A binder at this site had to pair with a broad spread of carboxylates while also fitting against a neighbouring loop of aromatic and aliphatic side chains. The site belongs to a bacterial DUF2442 domain-containing protein, and the sequence shown may be a single domain of it.

Target: MLGTATLPKTNSQITSIEDDGFWLLVQNEEFFVPFDRYPDFQNATIQQIFNFEDDGDEFYWADLDIDIELDALRHPDRFPLIFQK

Starting design, a 72-residue minibinder: GPTHAEIVEEFKRLLKEVIEAGKIESARRFLRISRVVKNGSTSPEFRNNLDKLRKKARAVLKRVQAEKAAAQ

All structures and binding outcomes here were predicted by computation, and none was measured.

In the starting model, the binder met the target with helices 2 and 3. Its Arg28, Arg32, Arg35, Lys38, Arg47, Arg54 and Arg58 formed salt bridges, while its Val36 and Val37 lay against target Ile82 and Phe83. Each variant was made from the running best and compared with it, and all substitutions were in the binder.

K38F/R58H was disfavored by the calculation. Binder Lys38 had paired with target Asp40, and binder Arg58 had bridged target Glu58 and Asp67 while resting on Tyr60. The variant could not be placed reliably on the target. Phenylalanine is uncharged and histidine mostly so, which makes lost charge pairing a likely cause, though the two substitutions could not be judged separately.

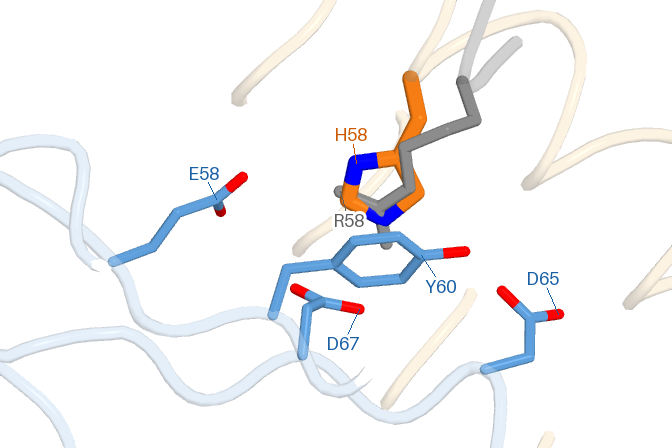
R58H beside target Glu58, Tyr60, Asp65 and Asp67, with the old side chain gray, the new one orange and target residues blue. Each close-up shows one of several predicted models, with close polar atoms joined by dashes; the discussion ignores those that don't recur across predictions.

Q65K left predicted affinity about the same. On binder helix 3, the glutamine's hydrogen bond to target Asp55 gave way to lysine salt bridges with Asp55 and Glu58. Binder Ile33 also reached target Phe83, but binder Arg28 lost its own bridge to Asp55, so gains and losses may have cancelled. The starting design remained the running best.

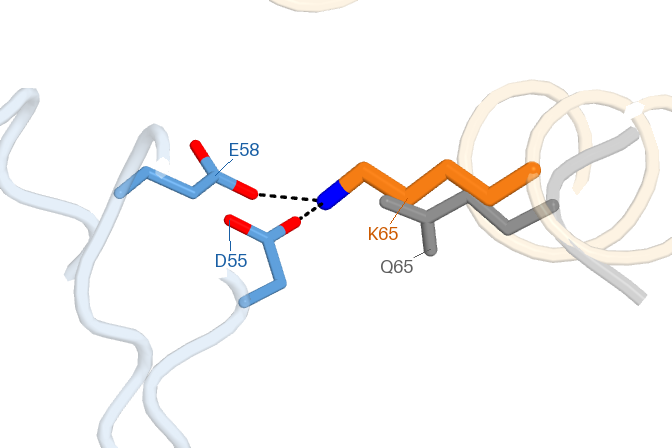
Q65K with target Asp55 and Glu58.

For R58S/K62E, the predicted effect was negative. Serine is too short to reproduce the contacts of binder Arg58 with target Glu58, Asp67 and Tyr60. Binder Lys62, a turn further along helix 3, had only grazed target Glu53, but a glutamate there would bring like charges together. No dependable binding mode emerged, plausibly because both substitutions made the helix less attractive to an acidic surface.

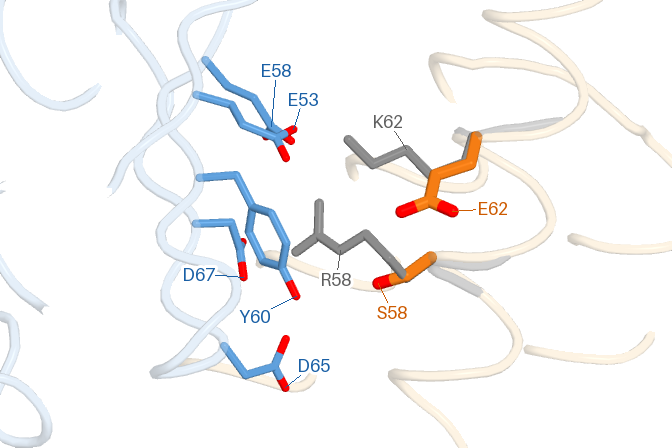
R58S/K62E overlaid on the earlier design's pose, with target Glu53, Glu58, Tyr60, Asp65 and Asp67.

L31I was expected to hurt binding. Binder Leu31, on helix 2, had made only marginal contact with target Asp67, yet the isoleucine variant had no well-defined position on the target. The contacts did not explain this. A β-branched side chain may have fitted the helix or its neighbours less well.

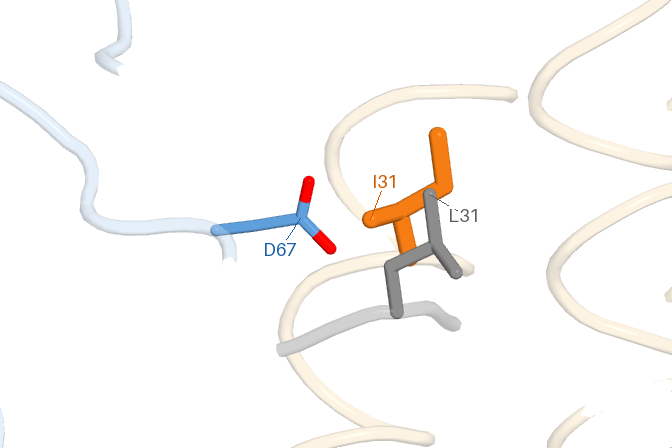
L31I next to target Asp67.

Predicted affinity was higher with I33N/Q65K, which became the running best. Binder Ile33 on helix 2 had lacked a steady partner, whereas asparagine lay against target Phe83 and Gln84 and hydrogen-bonded to the Gln84 backbone. Binder Lys65 again paired with target Asp55 and Glu58. Elsewhere, binder Phe11 met target Phe83, binder Arg28 left target Asp55 and Glu58 for Glu69, and binder Arg58 lost its bridge to target Glu58. Since Q65K alone had been neutral, the gain probably came from Asn33, perhaps in cooperation with the lysine.

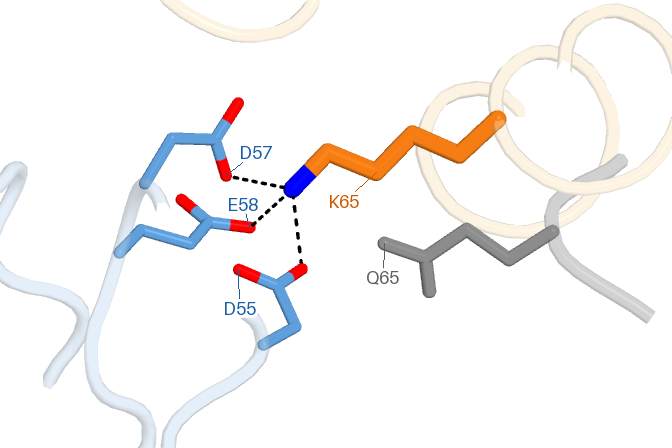
Q65K among target Asp55, Asp57 and Glu58.

The calculation was essentially indifferent to R32H, and the substitution was not kept. Binder Arg32 on helix 2 had formed a salt bridge with target Glu69 and leaned on Phe79. Histidine gave up the bridge but stayed against target Phe79, touched Gln84 and hydrogen-bonded to the Pro80 backbone. These loop contacts apparently made up for the missing ion pair.

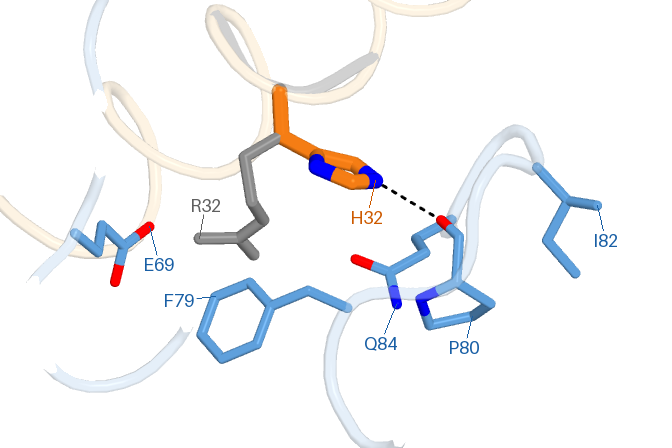
R32H with target Glu69, Phe79, Pro80, Ile82 and Gln84.

R29E/K38S was predicted to destabilize the complex severely. On helix 2 of the running best, Arg29 had donated a hydrogen bond to the backbone of target Gln84, and Lys38 had bridged target Asp40 and Asp65. Glutamate cannot donate that bond, and serine cannot form salt bridges. The pair also lowered the binder's net charge by three units, which may explain why no credible complex was obtained.

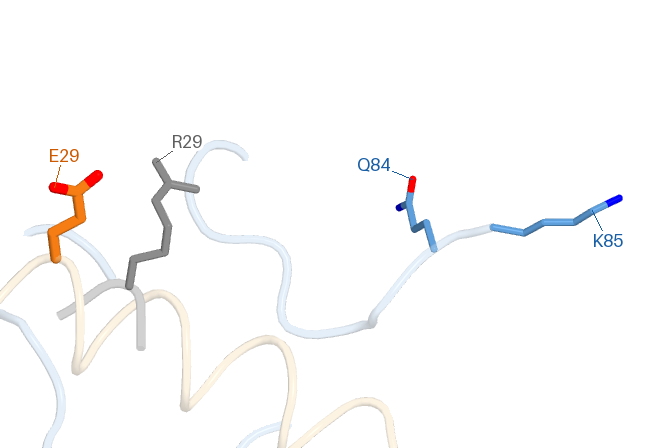
R29E near target Gln84 and Lys85.

F11D/N33Y gave lower predicted affinity. Binder Phe11 on helix 1 and Asn33 on helix 2 had both touched target Phe83, with Asn33 also holding the backbone of target Gln84. Neither replacement kept a steady contact. Aspartate is a poor partner for a phenyl ring, and tyrosine may have been too bulky for the asparagine's place, so either could have been responsible.

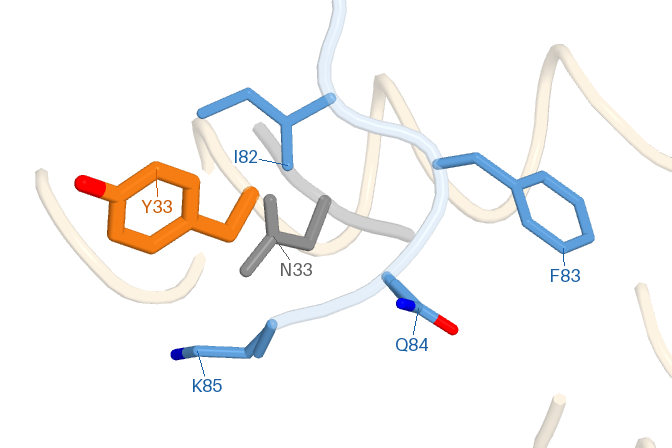
N33Y beside target Ile82, Phe83, Gln84 and Lys85.

N33M on its own had a negative predicted effect. Methionine still lay against target Phe83, and binder Val37 gained contact with that ring, but the packing and backbone hydrogen bond to target Gln84 were gone. This suggested that the amide of binder Asn33 offered something that nonpolar contact could not replace.

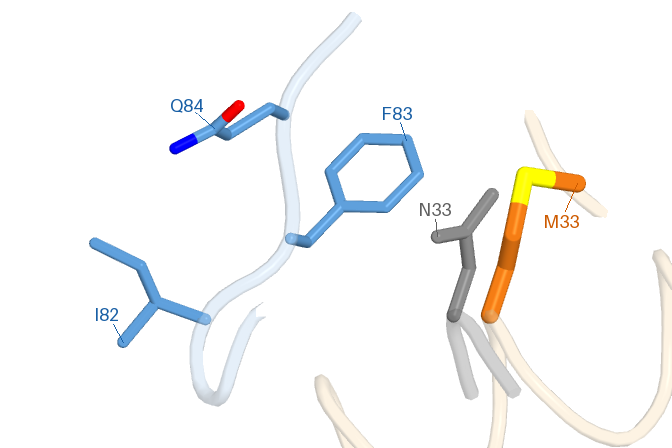
N33M with target Ile82, Phe83 and Gln84.

L31F was strongly disfavored by the calculation. The model no longer settled on a bound arrangement, an effect out of proportion to the leucine's slight contact with target Asp67. As both isoleucine and phenylalanine had fared worse, binder position 31 seemed to depend on leucine's particular shape, possibly for packing within the binder.

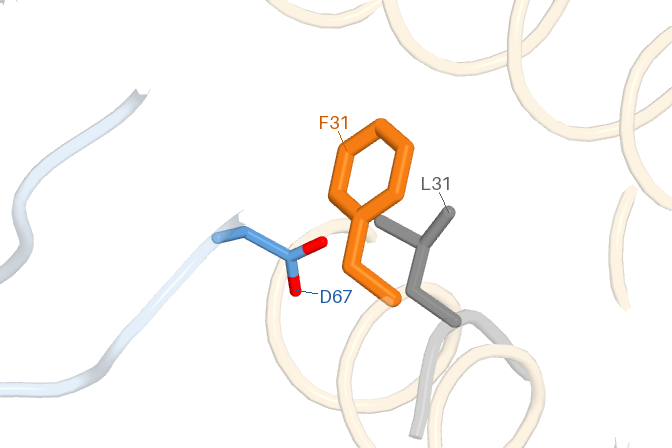
L31F next to target Asp67.

L14F/R28F was predicted to destabilize the complex. Binder Leu14 on helix 1 had touched target Phe83, while binder Arg28 on helix 2 had paired with target Asp57 and rested against Glu69. The variant's placement was too uncertain to assign new contacts. An uncharged ring among carboxylates was one plausible cause, and crowding at binder position 14 was another.

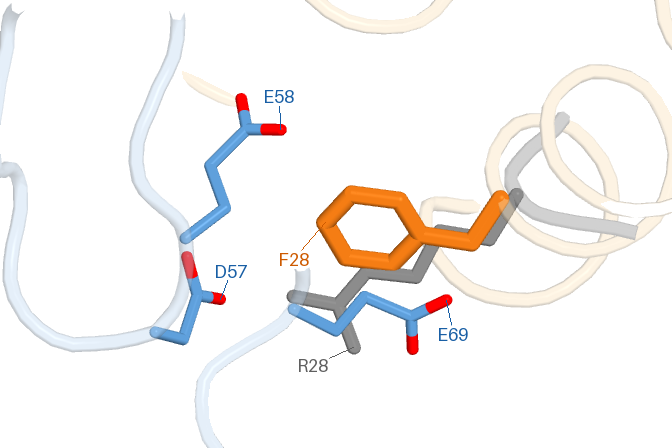
R28F among target Asp57, Glu58 and Glu69.

N39S was expected to help and was carried forward. At this helix 2 position, serine sat against target Pro39 just as asparagine had. The differences lay elsewhere: binder Arg58 regained target Glu58 while losing a hydrogen bond to Tyr60 and a bridge to Asp65, and binder Lys38 lost target Asp40. A smaller side chain may have fitted more comfortably beside the proline, but the contacts gave no clear reason for the gain.

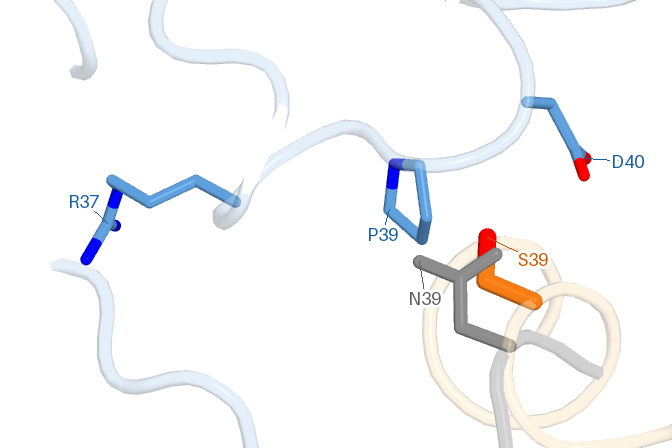
N39S with target Arg37, Pro39 and Asp40.

With V37E, predicted affinity was much lower. Glutamate on helix 2 still touched target Phe83, as valine had, and binder Glu10 now met the same ring. Binder Ser39 gained a hydrogen bond to target Asp40, and binder Arg58 traded its bridge to target Glu58 for a hydrogen bond to Tyr60. The likely costs were shielding carboxylates from water against a nonpolar ring and adding negative charge near an acidic target.

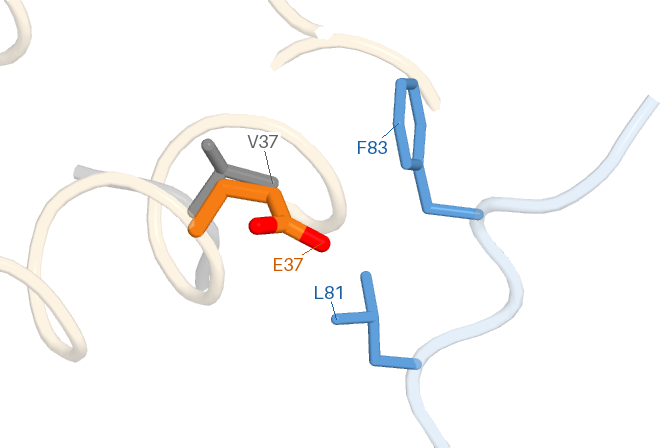
V37E beside target Leu81 and Phe83.

R35Q/D51S was strongly favored by the calculation and became the running best. On helix 3, binder Asp51 had sat close to the like charge of target Asp65, and serine replaced that repulsion with a hydrogen bond. On helix 2, binder Gln35 lost the arginine's contact with target Tyr38 but kept the packing against Ile66 and the hydrogen bond to the Asp67 backbone. Binder Lys38 recovered its bridge to target Asp40 and lay against Asp65, and binder Leu31 settled onto target Asp67, although binder Arg58 lost target Glu58. Relief of repulsion was an appealing explanation, but neither substitution was tried alone.

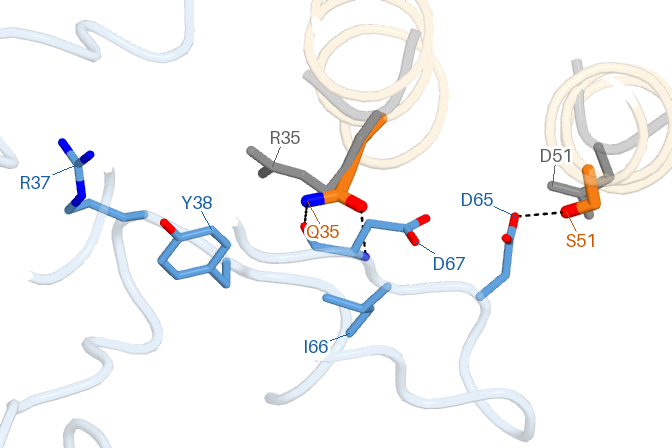
R35Q/D51S with target Arg37, Tyr38, Asp65, Ile66 and Asp67.

The predicted effect of R32I/N33M was negative. Binder Arg32 had engaged target Glu69 and Phe79, whereas isoleucine merely brushed Glu69. Binder Met33 found no lasting partner, forfeiting the asparagine's contacts with target Phe83 and the Gln84 backbone. N33M had already been unfavorable alone, so the share due to R32I was unclear.

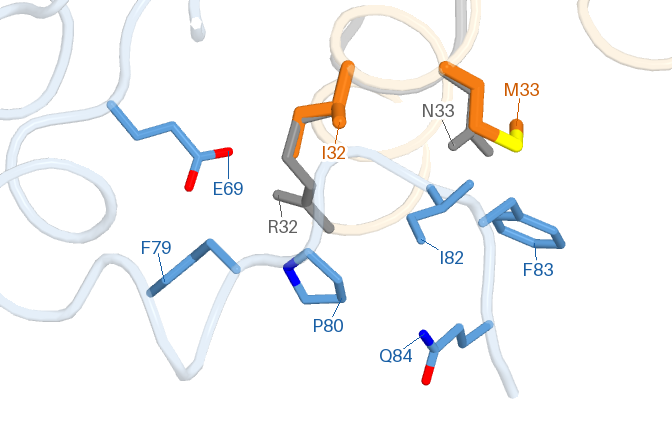
R32I/N33M with target Glu69, Phe79, Pro80, Ile82, Phe83 and Gln84.

R32I/V37W lowered predicted affinity. Tryptophan lay against target Phe83, which binder Val37 had only skimmed in the running best. However, binder Ile32 lacked the arginine's salt bridge and made just glancing contacts with target Asp67, Glu69 and Leu81. Binder Leu31 and Leu61 also came away from target Asp67 and Glu58, respectively. The added aromatic contact may have been too little compensation, or the large ring may itself have shifted the binder.

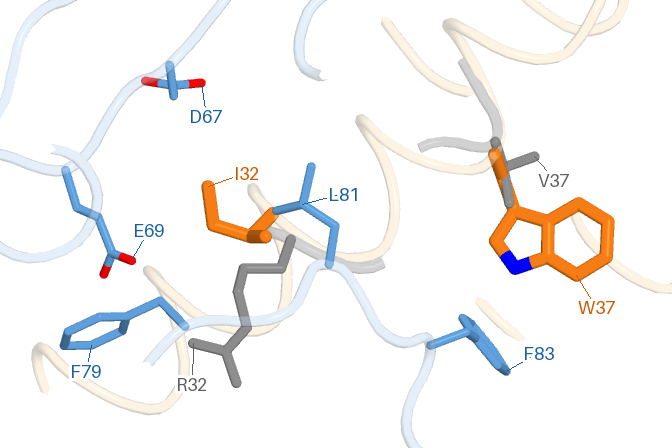
R32I/V37W with target Asp67, Glu69, Phe79, Leu81 and Phe83.

The best design overall carried I33N/R35Q/N39S/D51S/Q65K. The calculation favored it over the start by a wide margin and modelled its interface with confidence.

Final design: GPTHAEIVEEFKRLLKEVIEAGKIESARRFLRNSQVVKSGSTSPEFRNNLSKLRKKARAVLKRVKAEKAAAQ

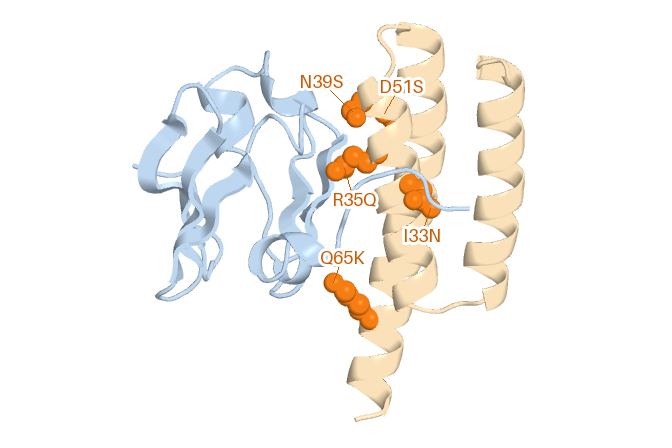
The whole final complex, with the target pale blue, the binder pale orange and the side chains that differ from the start as orange spheres.

For this target, the predictions favored long, positively charged side chains opposite the acids. Binder Arg28 and Lys65 served target Asp57 and Glu58, binder Arg54 and Arg58 served target Asp65 and Asp67, and binder Lys38 and Arg47 served target Asp40. Binder Arg32 paired with target Glu69, though histidine did about as well there through other contacts. Among these charges, the preferred binder residues were neutral and polar: Asn33 and Gln35 bonding to the target backbone, Ser39 beside target Pro39, and Ser51 facing target Asp65, with Gln35 and Ser51 supported only as a pair. The target's nonpolar loop was met by binder Phe11 and Val36, and the predictions favored keeping binder Leu31 and Val37.

The calculations argued against isoleucine or phenylalanine at binder position 31, methionine at 33 and glutamate at 37. On the weaker evidence of paired substitutions, they also argued against acidic residues at binder positions 11, 29, 51 and 62, isoleucine at 32, and removing the positive charge at 28, 38 or 58.